# Substitutions in a nanobody against a DUF2188 protein

## The starting design and its pose

The target was a DUF2188 domain-containing protein from Saccharopolyspora, and the binder was a 126-residue nanobody. Every structure and every effect on binding described here came from computation, with nothing measured.

Target sequence: MSVLHVVPAERIGDGWKVVGADAAERRVPCQADAVEDACLELRYEGGEVVIHDLRGRVRDKRTVRPG

Starting nanobody: QVQLQESGGGLVQAGGSLRLSCAASGNISNAQVLGWYRQAPGKERELVASIFWDGVLNYADSVKGRFTISRDNAKNTVYLQMNSLKPEDTAVYYCAAYMRKRGYSSGDYYDSDEYWGQGTQVTVSS

Predicted complex (target, then binder):
């Protein structure tokens, strides 16, 4: 099962990142779009999208079923 | 309860290297996030590097390619290898663990206890 993390960028205003074990890191302007992008990335294999808050804590999770 | 102790800080010339260690007392196998943060005078504390429970690594852009976070489970220790150090890396470096709160059930929301070390000073001279 694949896991992608949605984390804040280093600086406030620099957006959000989607990070995984082997995936190239990418930058997205807002958290909701980063979550959607992560879910789309997992659309075939399925997995989980783990959402971190601005302090780095895990706050939420989305399960993506294989398509 | 978890106690974290950093070591390995000091004074180093630009271009040099340091290795920070964070020894944990208590079980950190359930940590959701293990990480290094830093705070320079007059600035906010910022993330440097973290390891998530699933082994995924996350780095601040300013340190990518220069710093490496790692973990030794047998020693219950987290490391930060810092290479190609720059004066702007000067800061107090803190080890942190975000532990899943005891008794918290699964769901759409998570909560965690935060544990922090006392910090270790890293000073990079030009």

Numbering is sequential along each chain and follows no antibody scheme. Substitutions always refer to the binder.

The nanobody laid CDR2 across the target's strands. Its F52, W53 and V56 packed around target H5, to which D54 made a hydrogen bond. Binder N58 and Y59 hydrogen-bonded to target K17, and framework D61 and K64 formed salt bridges with target R27 and E25. CDR3 followed the target stretch from R55 to D60, touching it through Y98, Y110 and E114.

Each round modified the best design so far, called the reference, and was compared with it.

## The aromatic residues of CDR2 and CDR3

Round 1 combined F52I, Y109I and Y110L, and computed binding went down sharply. Binder F52 had packed against target H5, V7 and H52, while Y110 had rested on target R59 and D60, which Y109 only grazed. The variant had no reliable pose. Aliphatic side chains may have covered these surfaces less well than flat rings, but no single substitution could be blamed.

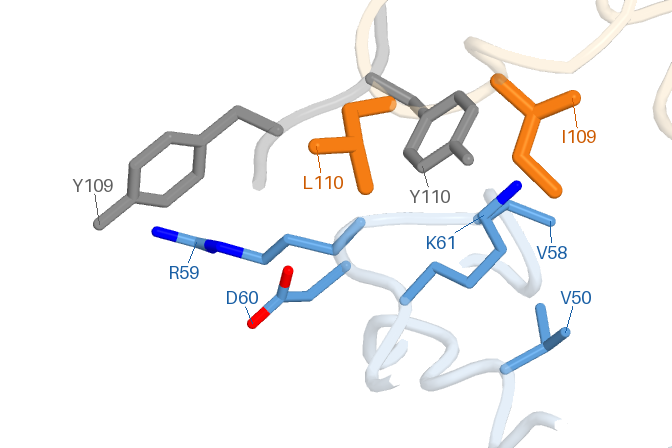
Y110L and Y109I near target V50 and V58 to K61, with old side chains in gray, new ones in orange and target residues in blue. The close-ups each come from a single predicted structure, whose polar contacts are dashed; the description keeps to bonds found in a majority of the models.

In round 2, D54T, Y110F and S112V were together predicted to weaken binding. Binder T54 kept the hydrogen bond to target H5 and added packing on V3. F110 extended its contacts to target V58, V112 made a backbone hydrogen bond to R57, and the unchanged W53 and Y109 also found new partners. These gains did not explain the decline.

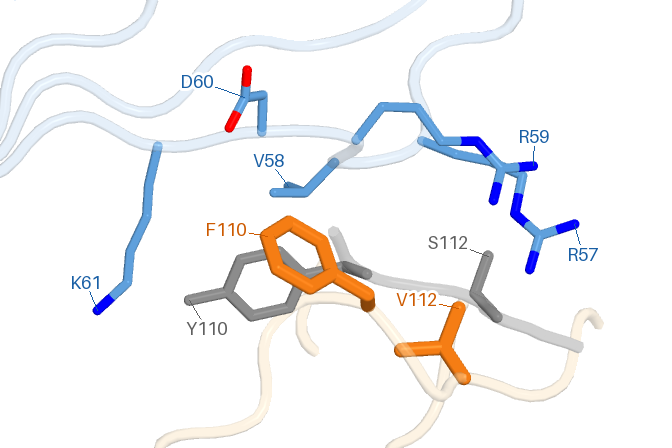
Y110F and S112V beside target R57 to K61.

Round 3, with Q32L, Y98F and S112V, was disfavored by the calculation. Binder L32 lost the contact that glutamine had made with target V58. Lacking a hydroxyl, F98 gave up the hydrogen bond to the target R55 backbone and no longer packed on that residue, though it stayed on G56 and R57. New packing of V112 on target R57 apparently did not compensate.

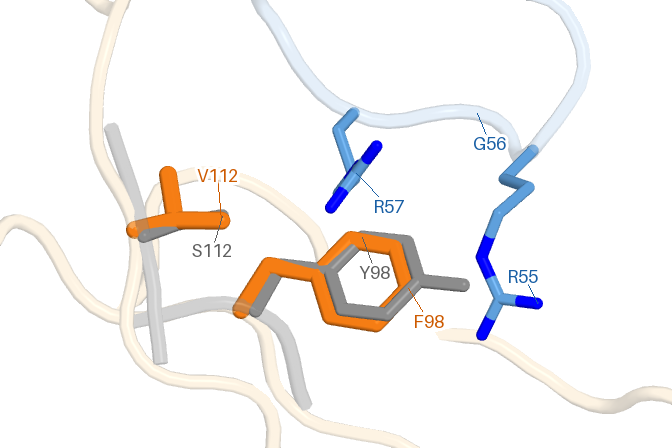
Y98F and S112V with target R55, G56 and R57.

Round 4 paired Y98F with Y110F, and the predicted effect was positive. Binder F98 again let go of target R55. F110, however, now lay along target V58, R59, D60 and K61 and made a backbone-to-backbone hydrogen bond with R59. Removing the hydroxyls may have let CDR3 settle more closely along this strand. Each substitution had already appeared in a disfavored set, so the gain belonged to the pair. This design became the reference.

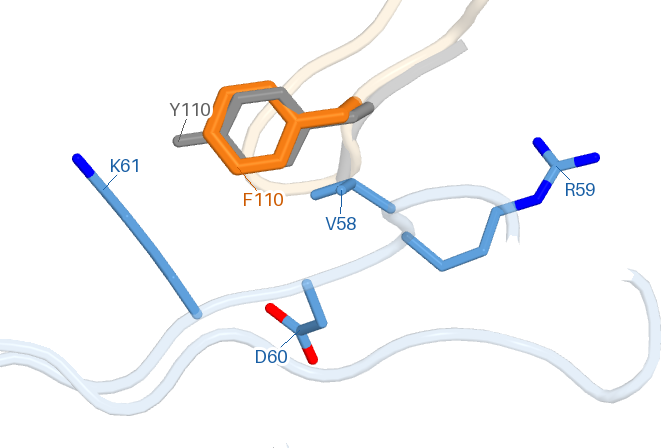
Y110F alongside target V58, R59, D60 and K61.

F52L and F98T, in round 5, were expected to give a much weaker binder. No trustworthy pose emerged. The substitutions removed one ring from target H5, V7 and H52 and another from target G56 and R57, plausibly loosening both CDRs at once.

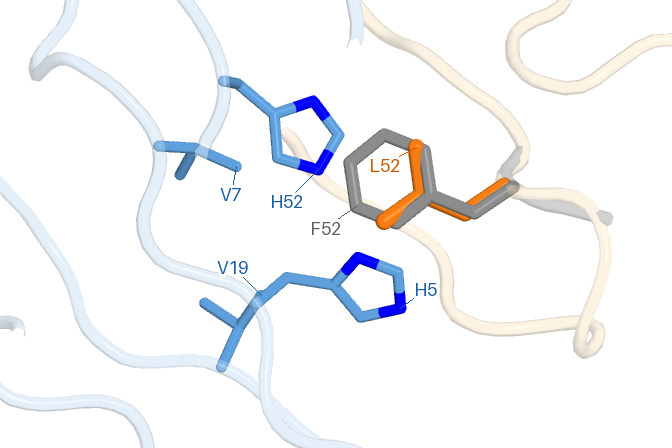
F52L with target H5, V7, V19 and H52.

## The CDR2 turn and the CDR3 flank

Round 6 introduced D54T, R100P and S112V, and computed binding went down. Binder T54 added packing on target V3 while keeping its bond to H5, and V112 packed on target R57. W53 also reached target V58, and D111 gained a salt bridge with R57. Position 100 had no lasting target contact as either residue. Proline might have strained the loop, but the contacts offered no explanation.

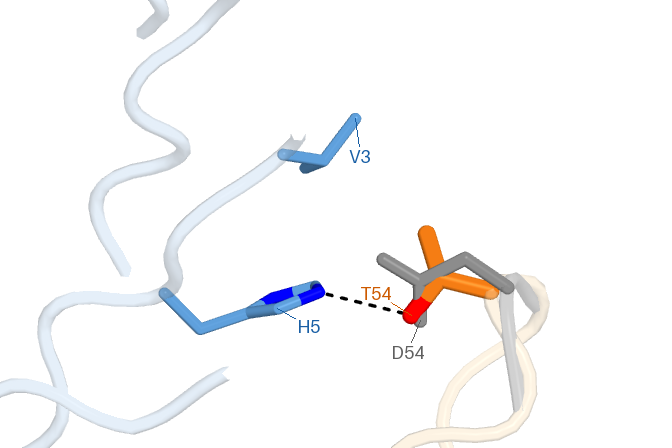
D54T beside target V3 and H5.

The calculation strongly disfavored round 7, which carried D54F, V56T and S112L. The complex could not be modelled with confidence. Phenylalanine could not supply the side-chain hydrogen bond that binder D54 had made to target H5. Threonine put a hydroxyl where V56 had packed against target H5, V19, G20 and A21, and leucine enlarged a residue that had scarcely met target R57. Any of these could have contributed.

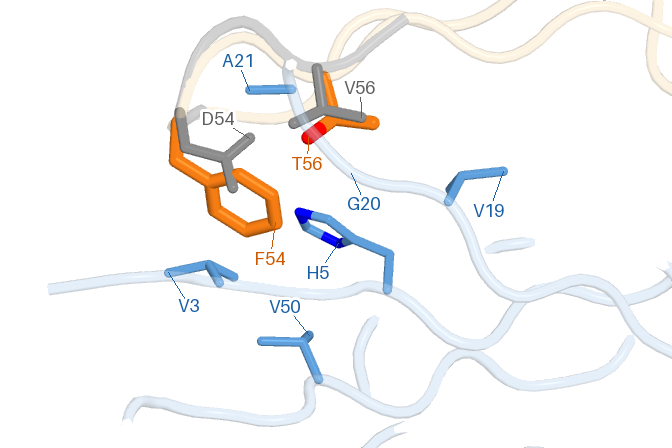
V56T and D54F, laid onto the earlier pose, with target V3, H5, V19, G20, A21 and V50.

For round 8, F110Y, S112I and E114T had a large negative predicted effect. Here the binder found no dependable placement. Its E114 had formed salt bridges with target R55 and R57, which neutral threonine could not replace. That loss was a plausible cause, although the restored hydroxyl at 110 and the bulkier residue at 112 came with it.

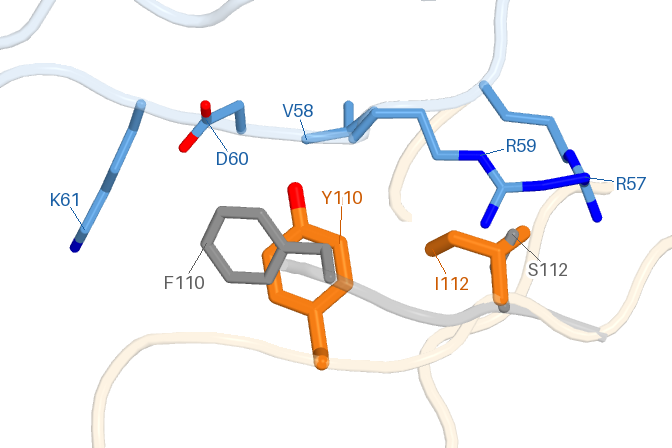
F110Y and S112I, laid onto the earlier pose, next to target R57 to K61.

Round 9 brought F52W, V56Y and F98D, which were predicted to weaken binding greatly. The pose was too uncertain to interpret. Larger rings at binder positions 52 and 56 may have crowded the area around target H5. Aspartate at 98 offered a charge complementary to the nearby target arginines, but removed the ring that had lain on G56 and R57.

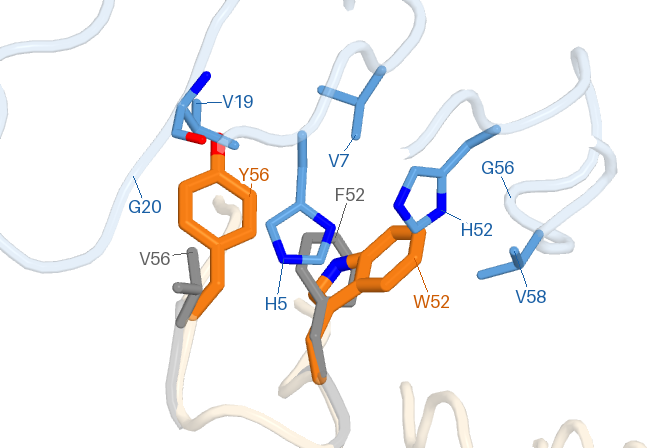
V56Y and F52W, laid onto the earlier pose, among target H5, V7, V19, G20, H52, G56 and V58.

## CDR3 along the target's loop and strand

D108E and F110D, in round 10, left computed binding about unchanged. Binder D108 had only brushed target R59 and D60, whereas F110 had run along V58 to K61. Neither replacement held a steady contact. Why losing so much packing cost so little was unclear, but the result suggested that a ring at 110 was not indispensable. The round 4 design remained the reference.

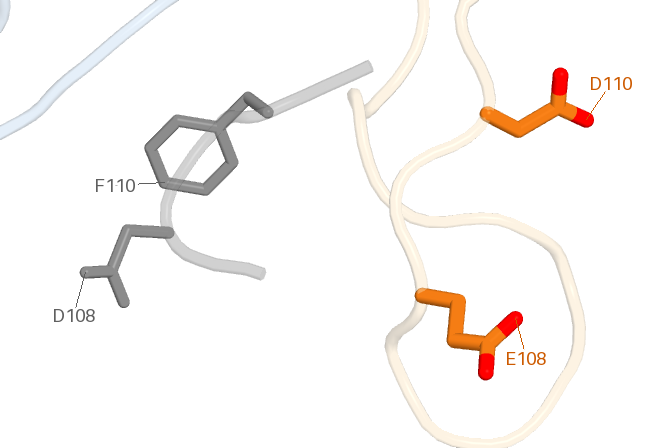
F110D and D108E, with the old binder laid onto the new pose and no target residue close enough to draw.

Round 11 combined F98R, F110H and D111W and was expected to bind far more weakly. No credible pose was obtained. Arginine at 98 brought positive charge toward target R55 and R57, and tryptophan removed the salt bridge between binder D111 and target R59. Both changes seemed ill suited to an arginine-rich surface, while the role of H110 could not be separated.

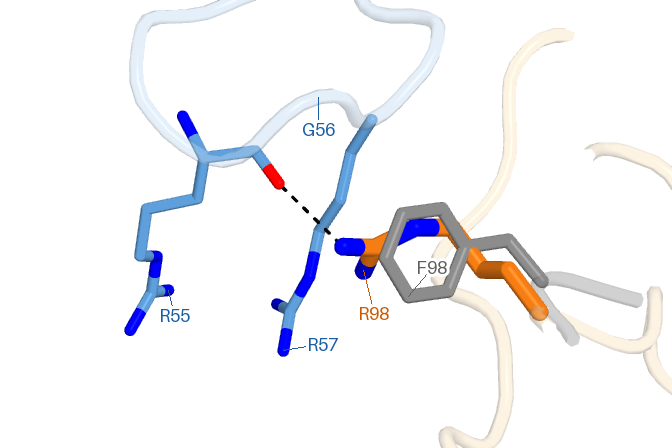
F98R near target R55, G56 and R57.

## Contacts around target H5 and the arginine loop

With D54P and Y109W in round 12, computed binding fell steeply. Binder P54 touched target V3 but lost the hydrogen bond to H5. Its neighbor W53 gained a backbone hydrogen bond to H5 while losing its packing on H5 and V50. W109 contacted target K61 instead of D60, and framework Y37 lost a hydrogen bond to the target R55 backbone. The spread of changes suggested a shift of the whole binder.

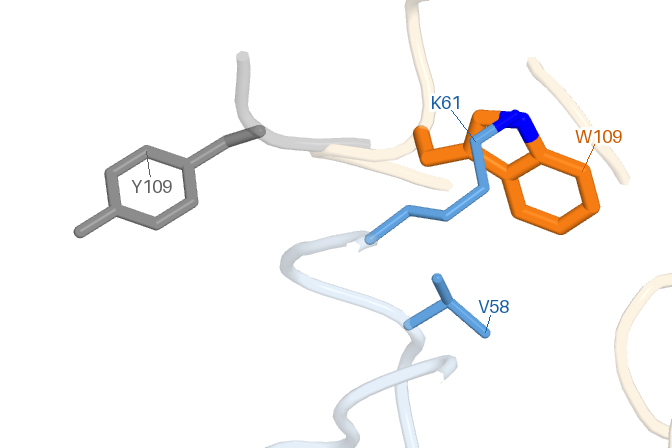
Y109W with target V58 and K61, the old binder laid onto the new pose.

Round 13, comprising F52S, W53L and E114Q, was heavily disfavored by the calculation. The variant lacked a convincing pose. It had lost both CDR2 rings from around target H5, along with the charge that paired with target R55 and R57. Glutamine kept roughly the shape of glutamate but could not form salt bridges.

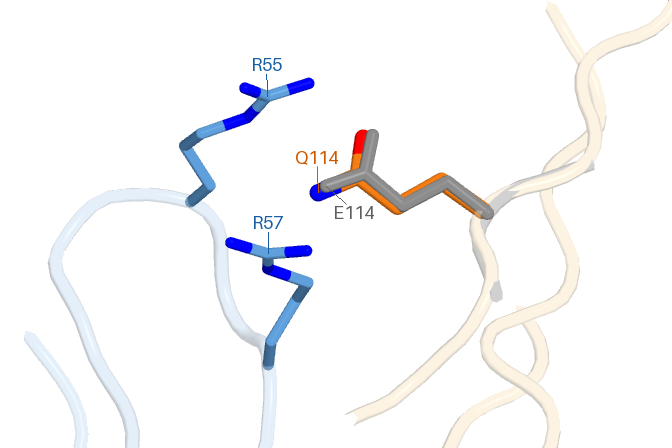
E114Q, laid onto the earlier pose, beside target R55 and R57.

The predicted effect of V33M and F98Y in round 14 was negative. Binder Y98 recovered its hydrogen bond to the target R55 backbone, but F110 lost its packing on target K61. V33 had lightly touched target H52, G56 and V58, and M33 grazed only G56. The restored hydrogen bond was thus no guarantee of improvement, though methionine may have been responsible for the decline.

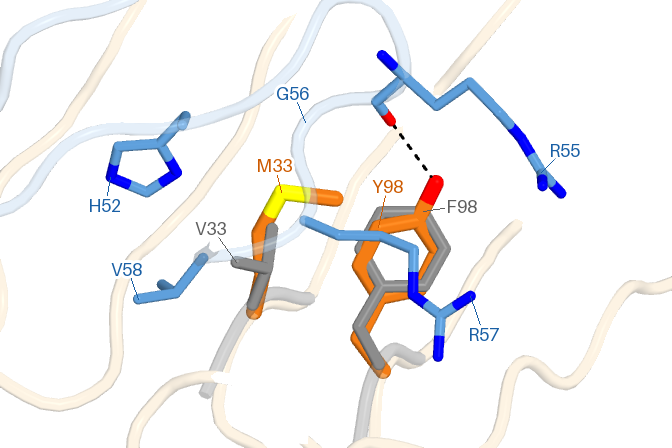
F98Y and V33M with target H52 and R55 to V58.

Round 15 tested D54N and Y109R, and these were predicted to weaken binding substantially. Binder N54 preserved the hydrogen bond to target H5. R109 made no persistent contact where tyrosine had packed on target D60, and binder V56 came away from target V19. An added positive charge near target R59 and K61 may have been unwelcome, but these modest contact changes did not fully account for the size of the drop.

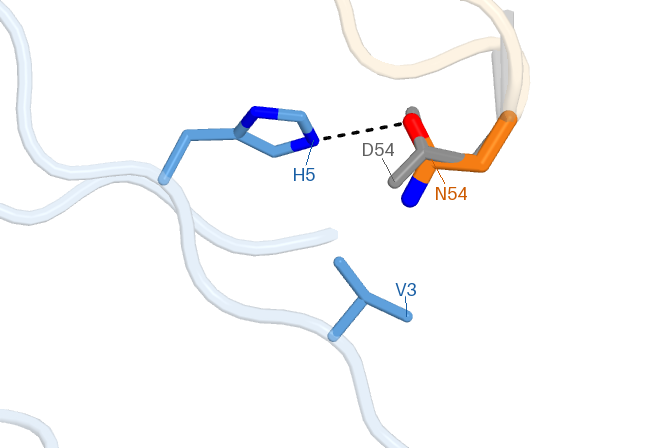
D54N next to target V3 and H5.

V33G, D108G and Y109E, in round 16, gave what was expected to be a weaker binder. None of the new residues kept a steady target contact. The packing of binder Y109 on target D60 disappeared, as did that of F98 on target G56. The glycines may have loosened the loops, and glutamate may have been repelled by D60.

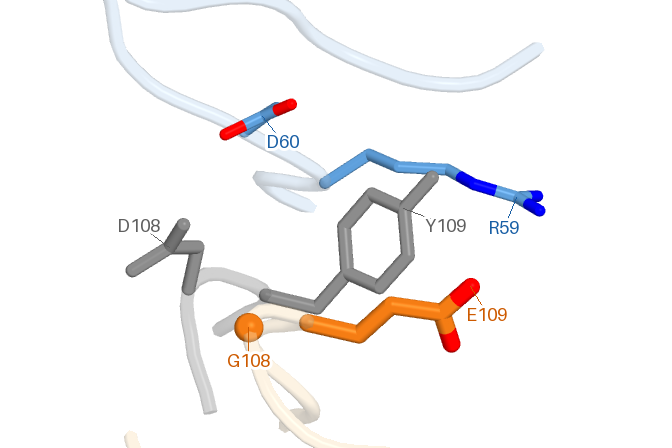
Y109E and D108G near target R59 and D60.

In round 17, F98W and E114R sent computed binding far down. No pose could be assigned with confidence. The charge reversal at binder position 114 replaced salt bridges to target R55 and R57 with likely repulsion. Because tryptophan arrived with it, tolerance for a larger ring at 98 remained unknown.

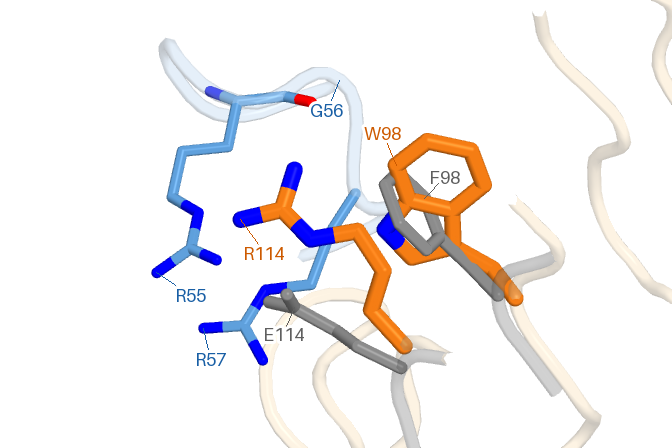
F98W and E114R, laid onto the earlier pose, with target R55, G56 and R57.

Round 18 joined V33T, D54T and S112V, and the set was favored by the calculation. Binder T54 hydrogen-bonded to target H5 and packed on both H5 and V3, consistent with threonine offering a hydroxyl and a methyl group together. V112 packed on target R57, while T33 only skimmed G56. Elsewhere, binder Y37 gained packing on target R55, W53 reached V58, and G107 made a backbone hydrogen bond to K61, although Q32 left V58.

Round 6 had shared D54T and S112V on the same reference. The different outcome therefore pointed to the presence of V33T, the absence of R100P, or both. The round 18 design became the reference.

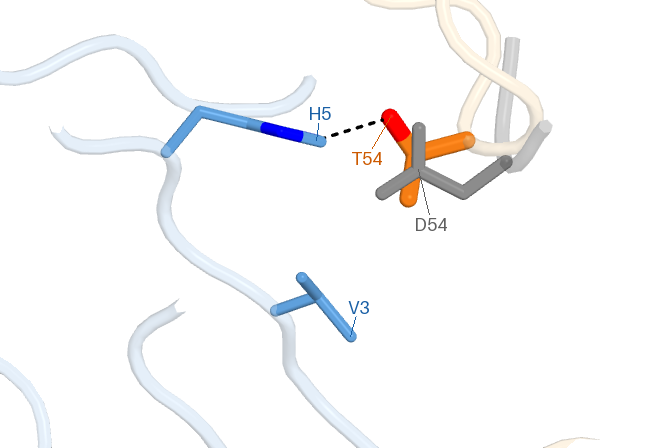
D54T with target V3 and H5.

Round 19 made F98S and R102S, and the predicted effect was strongly negative. Binder S98 lost the ring's packing on target R57. Y37 lost both its hydrogen bond and its packing with target R55, and G107 lost its bond to K61. Position 102 had no steady target contact before or after, so the missing ring was the likelier cause, though it was not isolated.

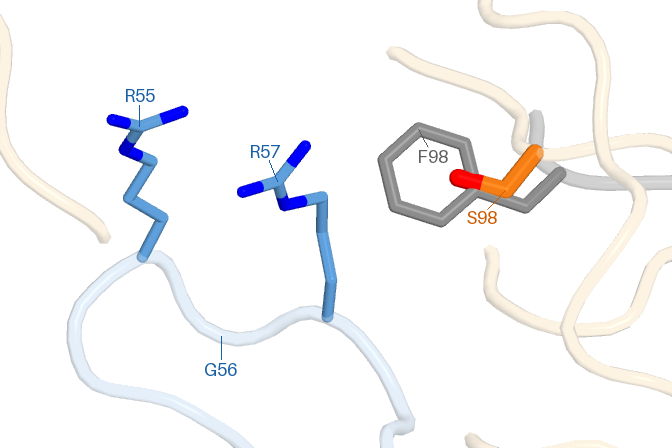
F98S beside target R55, G56 and R57.

## The resulting interface

The best design overall came from round 18 and carried V33T, D54T, Y98F, Y110F and S112V. It was expected to be a much stronger binder than the start, with moderate confidence in the modelled interface.

Final nanobody: QVQLQESGGGLVQAGGSLRLSCAASGNISNAQTLGWYRQAPGKERELVASIFWTGVLNYADSVKGRFTISRDNAKNTVYLQMNSLKPEDTAVYYCAAFMRKRGYSSGDYFDVDEYWGQGTQVTVSS

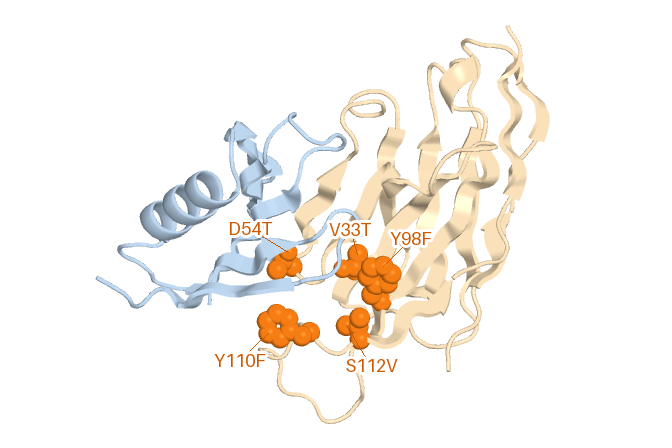
The whole final complex, with the target in pale blue, the binder in pale orange and side chains that differ from the start as orange spheres.

## What the target wants from a binder

Around target H5, the predictions favored a close-fitting, largely nonpolar CDR2: phenylalanine at 52, tryptophan at 53 and valine at 56. At 54 they favored a small hydrogen-bonding side chain, with threonine also reaching target V3. The polar contacts of binder N58, Y59, D61, S62 and K64 with target K17, E10, R27 and E25 persisted in the final model but were never varied.

At the target's R55–R57 loop, the favored arrangement was phenylalanine at binder position 98, glutamate at 114 and valine at 112, supported by framework Y37. Farther along, binder Y109 finished against target E48, V50, V58 and K61, and F110 against V58 to D60. The case for a ring at 110 was weaker, since one variant lost it with little predicted change.

The predictions argued against replacing F52, V56 or Y109, removing the ring at 98, neutralizing or reversing E114, and adding positive charge opposite the target's arginines. All of these preferences were inferred from combined substitutions, and each of the final five except V33T also appeared in a disfavored set, so they were best read as preferences for particular combinations.